# Editing a nanobody against a putative acetyltransferase A auxiliary subunit

The starting design was a 117-residue nanobody that rested all three CDR loops on a largely helical face of its target, the auxiliary subunit of a putative acetyltransferase A from Pentapetalae (possibly one domain of it). All structures and binding outcomes here were predicted computationally, and none was measured.

Target: MDEQKETEDVEELTKAIAFKPELQMLHLRAAFYESMSDYDLALRDCEAALCLDPNHKETLELYNRTLKESAEFYT

Starting design: QVQLVESGGGLVQAGGSLRLSCAASGITSRRYLIAWYRQDPGKQRALVARILAFGVVQYDDSVKGRFTISRDNAKNTVHLQMNSLKPEDTAVYYCNAIVAGDLGDYWGQGTQVTVSS

Backbone model:
Amino acid sequence: MDEQKETEDVEELTKAIAFKPELQMLHLRAAFYESMSDYDLALRDCEAALCLDPNHKETLELYNRTLKESAEFYT
Amino acid sequence: QVQLVESGGGLVQAGGSLRLSCAASGITSRRYLIAWYRQDPGKQRALVARILAFGVVQYDDSVKGRFTISRDNAKNTVHLQMNSLKPEDTAVYYCNAIVAGDLGDYWGQGTQVTVSS
Repeated sequence: MDEQKETEDVEELTKAIAFKPELQMLHLRAAFYESMSDYDLALRDCEAALCLDPNHKETLELYNRTLKESAEFYT
Repeated sequence: QVQLVESGGGLVQAGGSLRLSCAASGITSRRYLIAWYRQDPGKQRALVARILAFGVVQYDDSVKGRFTISRDNAKNTVHLQMNSLKPEDTAVYYCNAIVAGDLGDYWGQGTQVTVSS
């Protein structure tokens, strides 16, 4: 249920971003991707948002958290 | 374990150039960021430049157009090319790494950059 809602929100955000990319839209889509464990997509949206505002604290925090969460394998 | 070793610091006259290197070992993922910070006496470390996992770069406004950050993925080394150096660039420079799937926050021991007028 939450995944279906998140997928629908991502689709709506993707349409908005295609029309006019804005910091808050990219940040929000990154947050949904992180919640969905789509870590590479989250990281890419964070990087795009940080191109618009390199000092956006919430996006930096999301980026750093997502990077640390994206572990797949450890020996 | 991730270890970071800075090199390339030194004494240079204003207007000169230095190339700092941060050699990383023990990195277990291709997704990592490297940042350069500077520390002035009595102050907190401040971001100078950062290169993100997918290649986006960030610069402090005071160094834009003079400093260039780059990554050599074959050697897990990040460079900071410092051109048109000013006395106010004098500081200890540290590299910092955040690595995918690693909870550690890794720092080098620092390299001194001194720019004489």

Numbering runs sequentially along each chain, without an antibody scheme, and residues belong to the binder unless marked as the target's.

In CDR1, Arg31 formed a salt bridge with target Asp40, and Leu33 lay against target Tyr63 and Leu67. CDR2 surrounded target Glu47, hydrogen-bonding to it through the backbones of Ala53, Phe54 and Val56, while Gln58 reached target Pro54. In CDR3, Ile98 and Ala100 covered target Leu67, and Gly101 bonded backbone to backbone with target Leu67 and Lys68.

Variant 1. Arg31Lys, Val56Gly and Val99Ile together ranked higher than the start and became the current lead. Lys31 kept the salt bridge to target Asp40 and added one to target Glu72, giving up a hydrogen bond to the target Ser70 backbone. Gly56 lost valine's packing against target Glu47 and Cys51, and position 99 stayed peripheral. The second charge pair may have helped, but no edit was isolated.

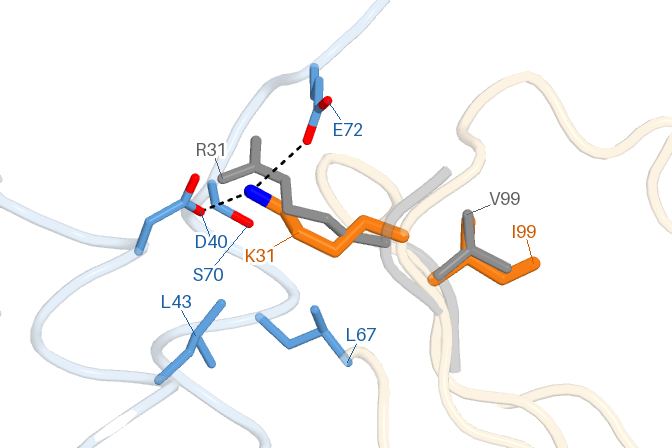
Arg31Lys and Val99Ile, with old side chains in gray, new ones in orange, and target Asp40, Leu43, Leu67, Ser70 and Glu72 in blue. The close-ups each come from a single predicted structure, whose polar contacts are dashed; only those that persist from model to model count as bonds in the text.

Variant 2. Phe54Glu was predicted to weaken binding greatly and was dropped. This CDR2 ring had lain across target Asp40, Leu43, Arg44 and Glu47, and with glutamate there the binder could not be placed reliably. The edit probably removed a broad nonpolar contact while pushing a negative charge between two acidic residues.

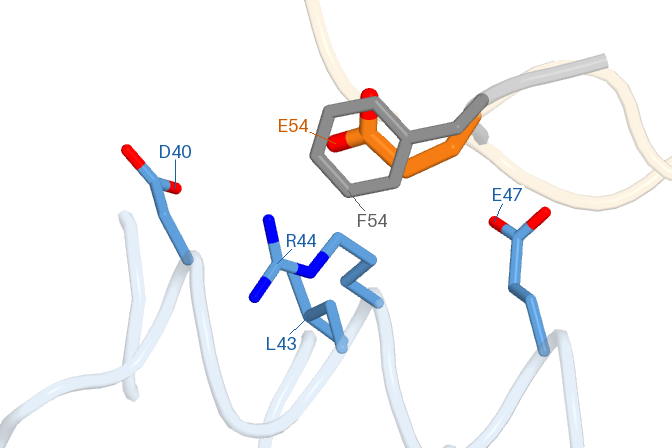
Phe54Glu with target Asp40, Leu43, Arg44 and Glu47.

Variant 3. Gly101Tyr ranked far lower than the current lead. Glycine had hydrogen-bonded to the main chain of target Leu67, Lys68 and Ser70, whereas tyrosine gave no dependable complex. Such a close approach to the end of a helix likely leaves little room for a ring, and may need glycine's unusual backbone freedom.

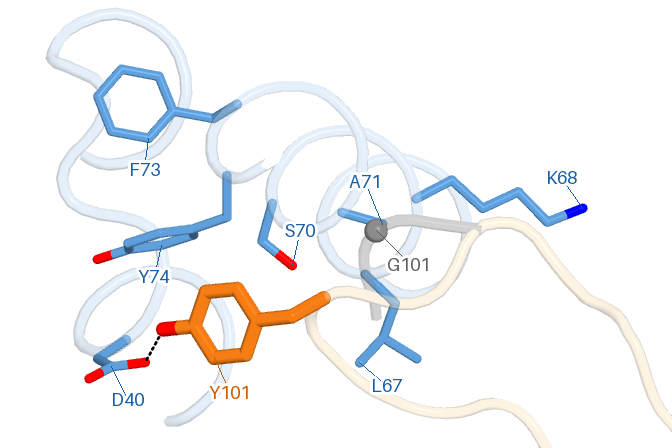
Gly101Tyr with target Leu67, Lys68, Ser70 and nearby residues.

Variant 4. Thr28Ile with Gly104Asp was expected to enhance affinity, and both were carried forward. Ile28 grazed target Phe73, where threonine had made no lasting contact, and Asp104, like glycine, only brushed target Lys68. Elsewhere, Arg30 settled against target Glu72 and Phe73 and took over the Glu72 salt bridge from Lys31, while Gln58 lost a bond to the target Leu50 backbone. The benefit may therefore have been indirect, through a rearranged CDR1.

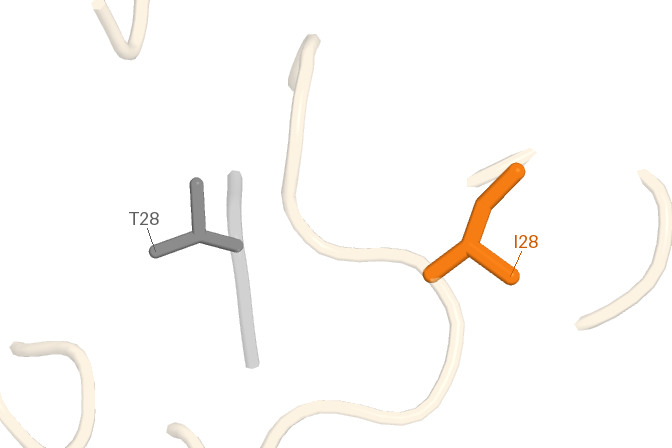
Thr28Ile, with the old binder laid onto the new pose.

Variant 5. Ile98Gln made the design much less likely to bind, by the model. Isoleucine had nestled among target Asn64, Leu67 and Lys68, and the edited binder found no convincing position. A polar amide is presumably a poor partner for leucine and the hydrocarbon stem of lysine.

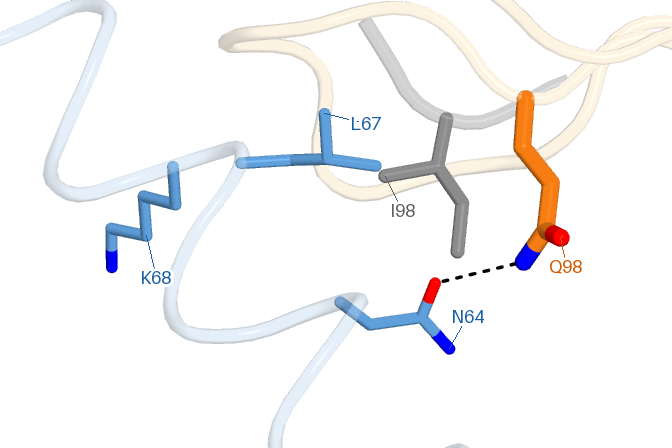
Ile98Gln with target Asn64, Leu67 and Lys68.

Variant 6. With Leu52Arg, predicted affinity was far lower. Leucine had sat against target Glu47, Leu50 and Tyr63, and arginine left the binding mode unresolved. Although the glutamate offered an opposite charge, a long, charged side chain may not fit where the CDR2 backbone already holds that residue.

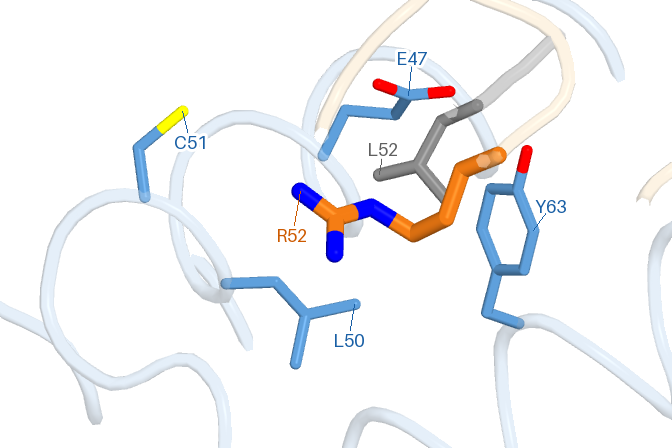
Leu52Arg with target Glu47, Leu50, Cys51 and Tyr63.

Variant 7. Lys31Ile, Gln58Asn and Ile99Val ranked far lower as a set and were not kept. Lys31 had paired with target Asp40 and engaged the target loop from Ser70 to Tyr74, but Ile31 held none of this. Asn58 retained target Pro54 without Leu50, Val99 lost a marginal contact, and Arg30 parted from target Glu72. Losing the lysine's polar network seems the likeliest cause, though the edits came together.

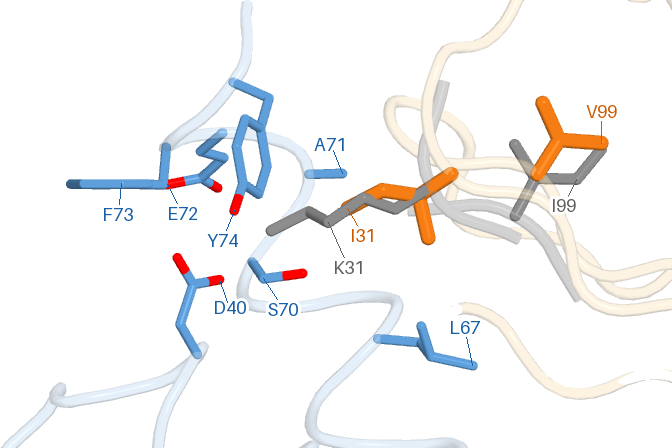
Lys31Ile and Ile99Val with target Asp40, Leu67 and Ser70 through Tyr74.

Variant 8. Arg30Lys with Asp104Gly was expected to reduce affinity sharply. Arg30 had bridged to target Glu72 and leaned on target Phe73, while Asp104 had skimmed target Lys68. No trustworthy pose remained. Lysine keeps the charge but lacks arginine's flat guanidinium group, and glycine removes a negative charge near the target lysine, so either edit could have contributed.

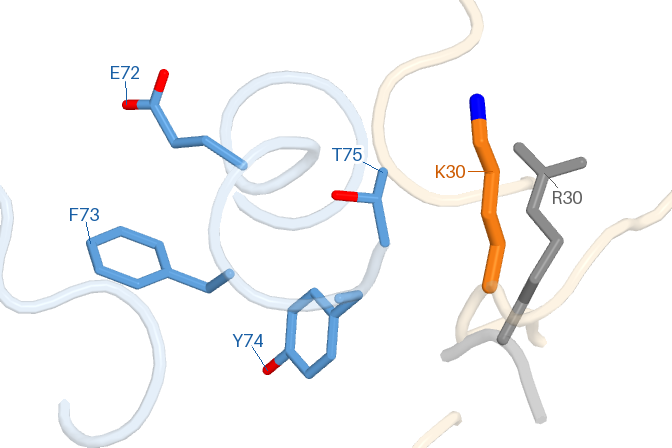
Arg30Lys with target Glu72, Phe73, Tyr74 and Thr75.

Variant 9. Gln58Asn alone was predicted to strengthen binding and joined the current lead. The shorter amide kept glutamine's packing against target Leu50 and Pro54 and added a hydrogen bond to the Leu50 backbone, suggesting a better-matched reach. The gain came even though Arg30 let go of target Glu72 and Phe73. It also pointed to the other two edits as the trouble in variant 7.

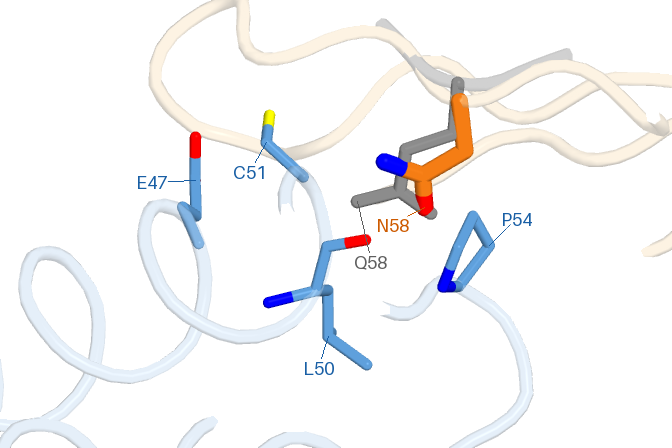
Gln58Asn with target Glu47, Leu50, Cys51 and Pro54.

Variant 10. Val57Ile and Leu103Glu left predicted affinity about the same, so the current lead stood. Position 57 lost a faint contact with target Cys51, position 103 lost its backbone hydrogen bond to target Lys68, and Asn58 no longer packed against target Leu50. These contacts appeared to carry little weight here.

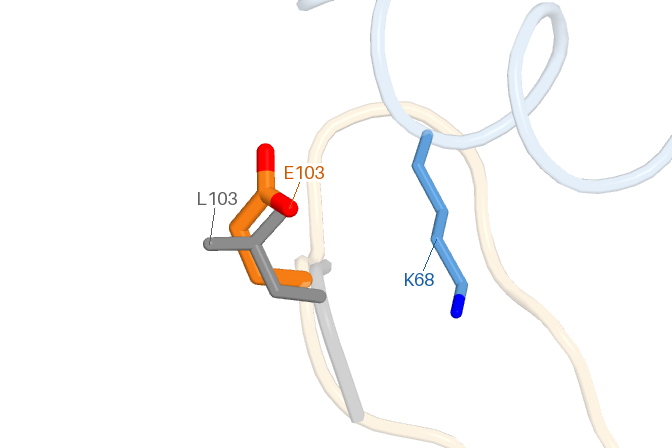
Leu103Glu with target Lys68.

Variant 11. Lys31Arg, Ile34Met and Leu103Asp ranked about level with the current lead and were not adopted. Arg31 preserved the salt bridge to target Asp40, trading a hydrogen bond with target Ser70 for packing against target Leu67 and Tyr74. Position 34 stayed off the interface, and Asp103 kept the backbone bond to target Lys68. Retaining the charge pair and that bond may explain the tolerance.

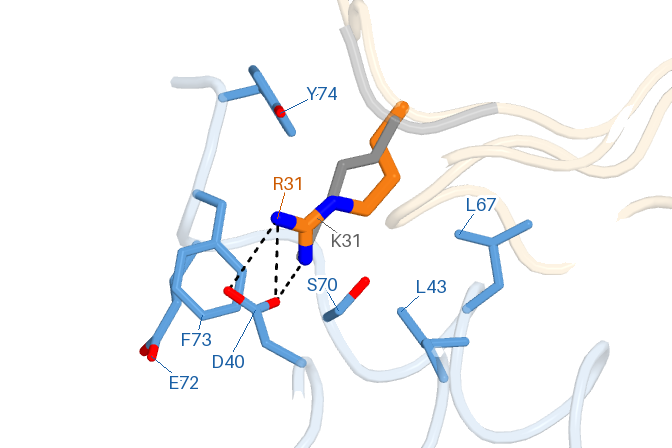
Lys31Arg with target Asp40, Leu67, Ser70, Tyr74 and their neighbours.

Variant 12. Asp102Tyr made no appreciable difference to predicted binding and was left out. Either side chain made only glancing contact with target Lys68, which suggests that this CDR3 position contributes little directly. Gly101 lost its bond to target Leu67, and Asn58 its packing against target Leu50, without evident cost.

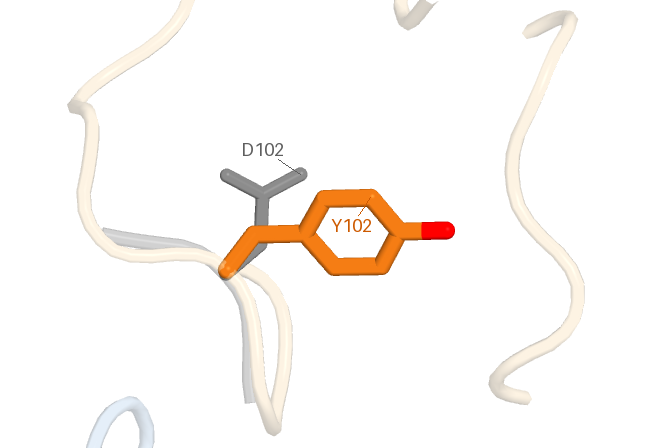
Close-up of Asp102Tyr.

Variant 13. Leu103Glu by itself was about as likely to bind as the current lead, by the model, and was not retained. The hydrogen bond to target Lys68 survived, as a backbone bond can when the side chain changes. The new carboxylate formed no salt bridge with that lysine, despite being nearby.

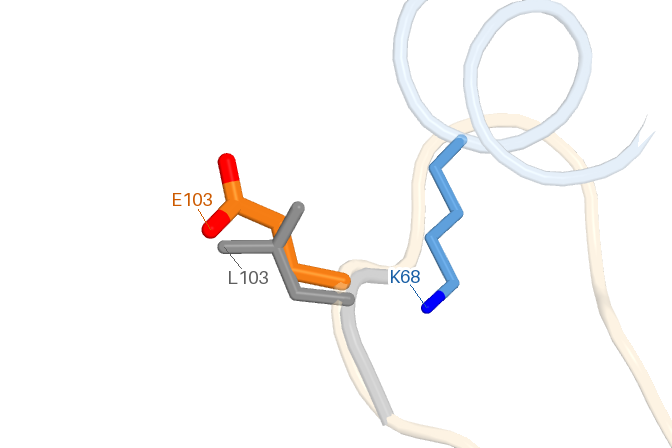
Leu103Glu beside target Lys68.

Variant 14. Lys31Arg, Ile98Leu and Leu103Gly were predicted to weaken binding substantially. Arg31 still paired with target Asp40, but Leu98 lost isoleucine's contact with target Lys68, and Gly103 lost the backbone bond to it. Gly101 also released target Leu67, and Arg50 left target Leu60. Since Arg31 had been tolerated in variant 11, a loosened CDR3 is the more plausible explanation.

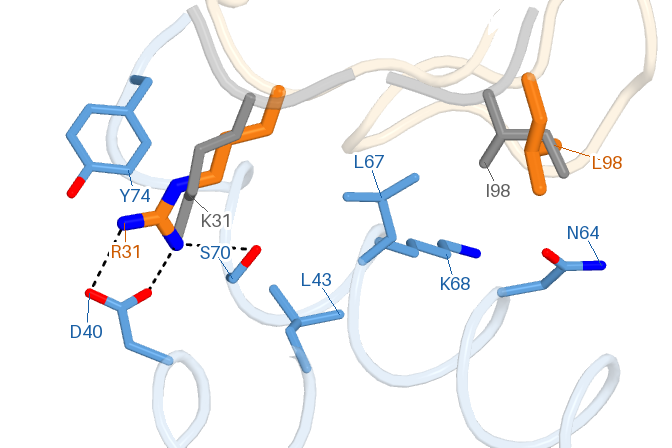
Lys31Arg and Ile98Leu with target residues including Asp40, Asn64, Leu67, Lys68 and Tyr74.

Variant 15. Val57Ile left the ranking essentially unchanged, and valine stayed. Both residues only grazed target Cys51, so the extra carbon apparently found nothing more to cover.

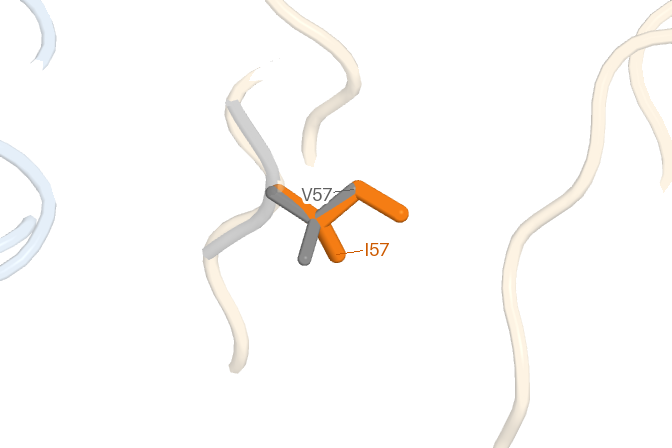
Close-up of Val57Ile.

Variant 16. Tyr32His, Arg50Gln and Asp105Gly gave far lower predicted affinity. Arg50 had bonded to the target Pro54 backbone and rested on target Leu60, Asp105 had formed a salt bridge with target Lys68, and Tyr32 had lightly touched target Leu67. The variant could not be positioned with confidence. Removing polar anchors from both CDR2 and CDR3 may have been responsible, but the three effects could not be separated.

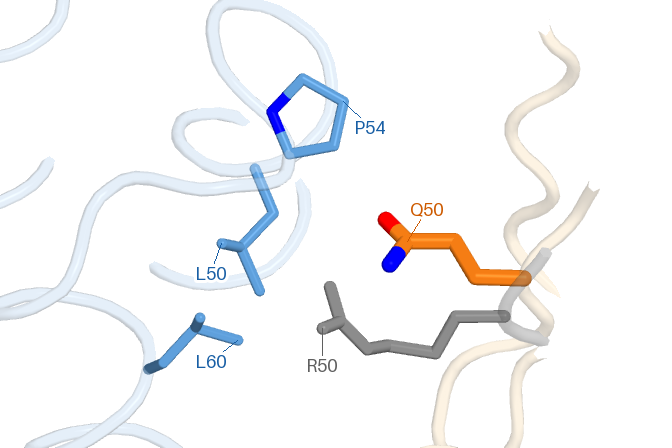
Arg50Gln with target Leu50, Pro54 and Leu60.

Variant 17. Leu52Gly with Gly56Ala ranked higher and became the current lead. Gly52 gave up most of leucine's contact with target Glu47, Leu50 and Tyr63, while Ala56 kept the backbone bond to Glu47 and added packing against it. Arg30 regained target Glu72 and Phe73, although Lys31 lost its bond to target Ser70 and Arg50 its contact with target Leu60. Trimming one side chain while enlarging another may have let CDR2 seat better, but neither edit was tried alone.

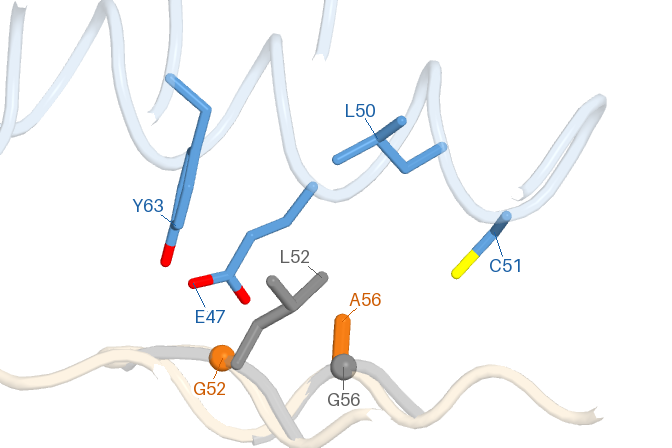
Leu52Gly and Gly56Ala with target Glu47, Leu50, Cys51 and Tyr63.

Variant 18. Lys31Arg with Ile98Leu was expected to reduce affinity greatly. Arg31 held target Asp40 but lost lysine's contacts with target Ala71, Glu72 and Tyr74, and Arg30 also detached from that loop. Leu98 only skimmed target Asn64 and Leu67 and no longer reached Lys68. Together with variant 14, this suggests that isoleucine's branching matters, though Leu98 was never tried without Arg31.

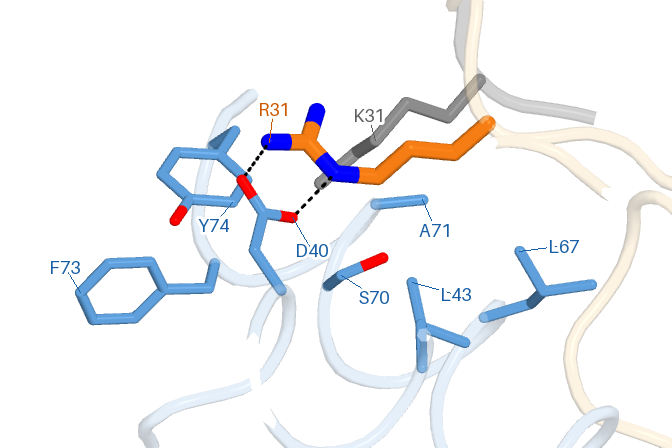
Lys31Arg with target Asp40, Ala71, Phe73, Tyr74 and surrounding residues.

Variant 19. Ile28Thr, Gly52Leu and Asn58Gln, each restoring a starting residue, ranked far lower and were discarded. Leu52 again lay against target Glu47, Leu50 and Tyr63, and Gln58 bonded to the backbones of target Leu50 and Pro54. However, Thr28 lost touch with target Phe73, and Arg30 with target Glu72 and Phe73. With gains as well as losses, the contacts do not fully explain so large a drop.

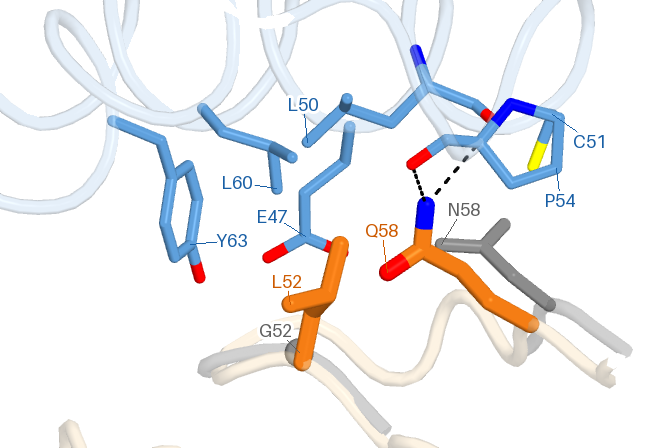
Asn58Gln and Gly52Leu with target Glu47, Leu50, Cys51, Pro54, Leu60 and Tyr63.

The best design overall was variant 17, which ranked far higher than the start and had a confidently predicted interface. It carried Thr28Ile, Arg31Lys, Leu52Gly, Val56Ala, Gln58Asn, Val99Ile and Gly104Asp.

Final design: QVQLVESGGGLVQAGGSLRLSCAASGIISRKYLIAWYRQDPGKQRALVARIGAFGAVNYDDSVKGRFTISRDNAKNTVHLQMNSLKPEDTAVYYCNAIIAGDLDDYWGQGTQVTVSS

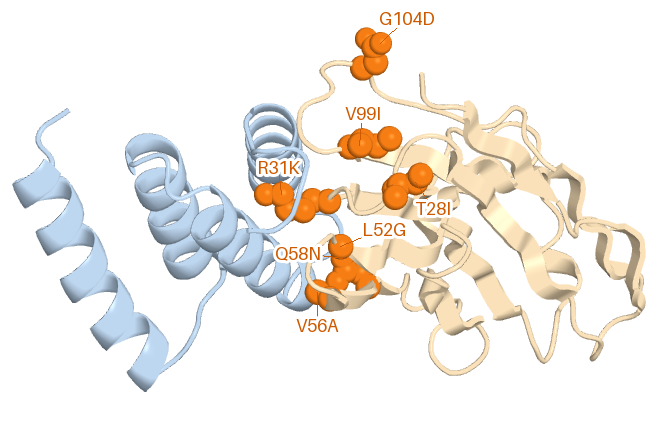
The final complex, with the target in pale blue, the binder in pale orange and side chains that differ from the start as orange spheres.

Against this target, the predictions favor a positively charged CDR1, with Lys31 pairing with target Asp40 and Arg30 meeting target Glu72 and Phe73. In CDR2 they favor the aromatic Phe54 across the target helix, backbone hydrogen bonds around target Glu47, and the small pair Gly52 and Ala56, with Arg50 and the short amide of Asn58 beside target Pro54. In CDR3 they favor the branched, nonpolar Ile98 on target Leu67, Gly101 against the target backbone, and the acidic Asp105 at target Lys68.

Positions 57, 102 and 103 accepted several substitutions without predicted gain. The changes to avoid, by the model, are an acid at 54, arginine at 52, a polar side chain at 98 and a bulky one at 101. Combinations that removed the charge at 31 or placed leucine at 98 were also strongly disfavored.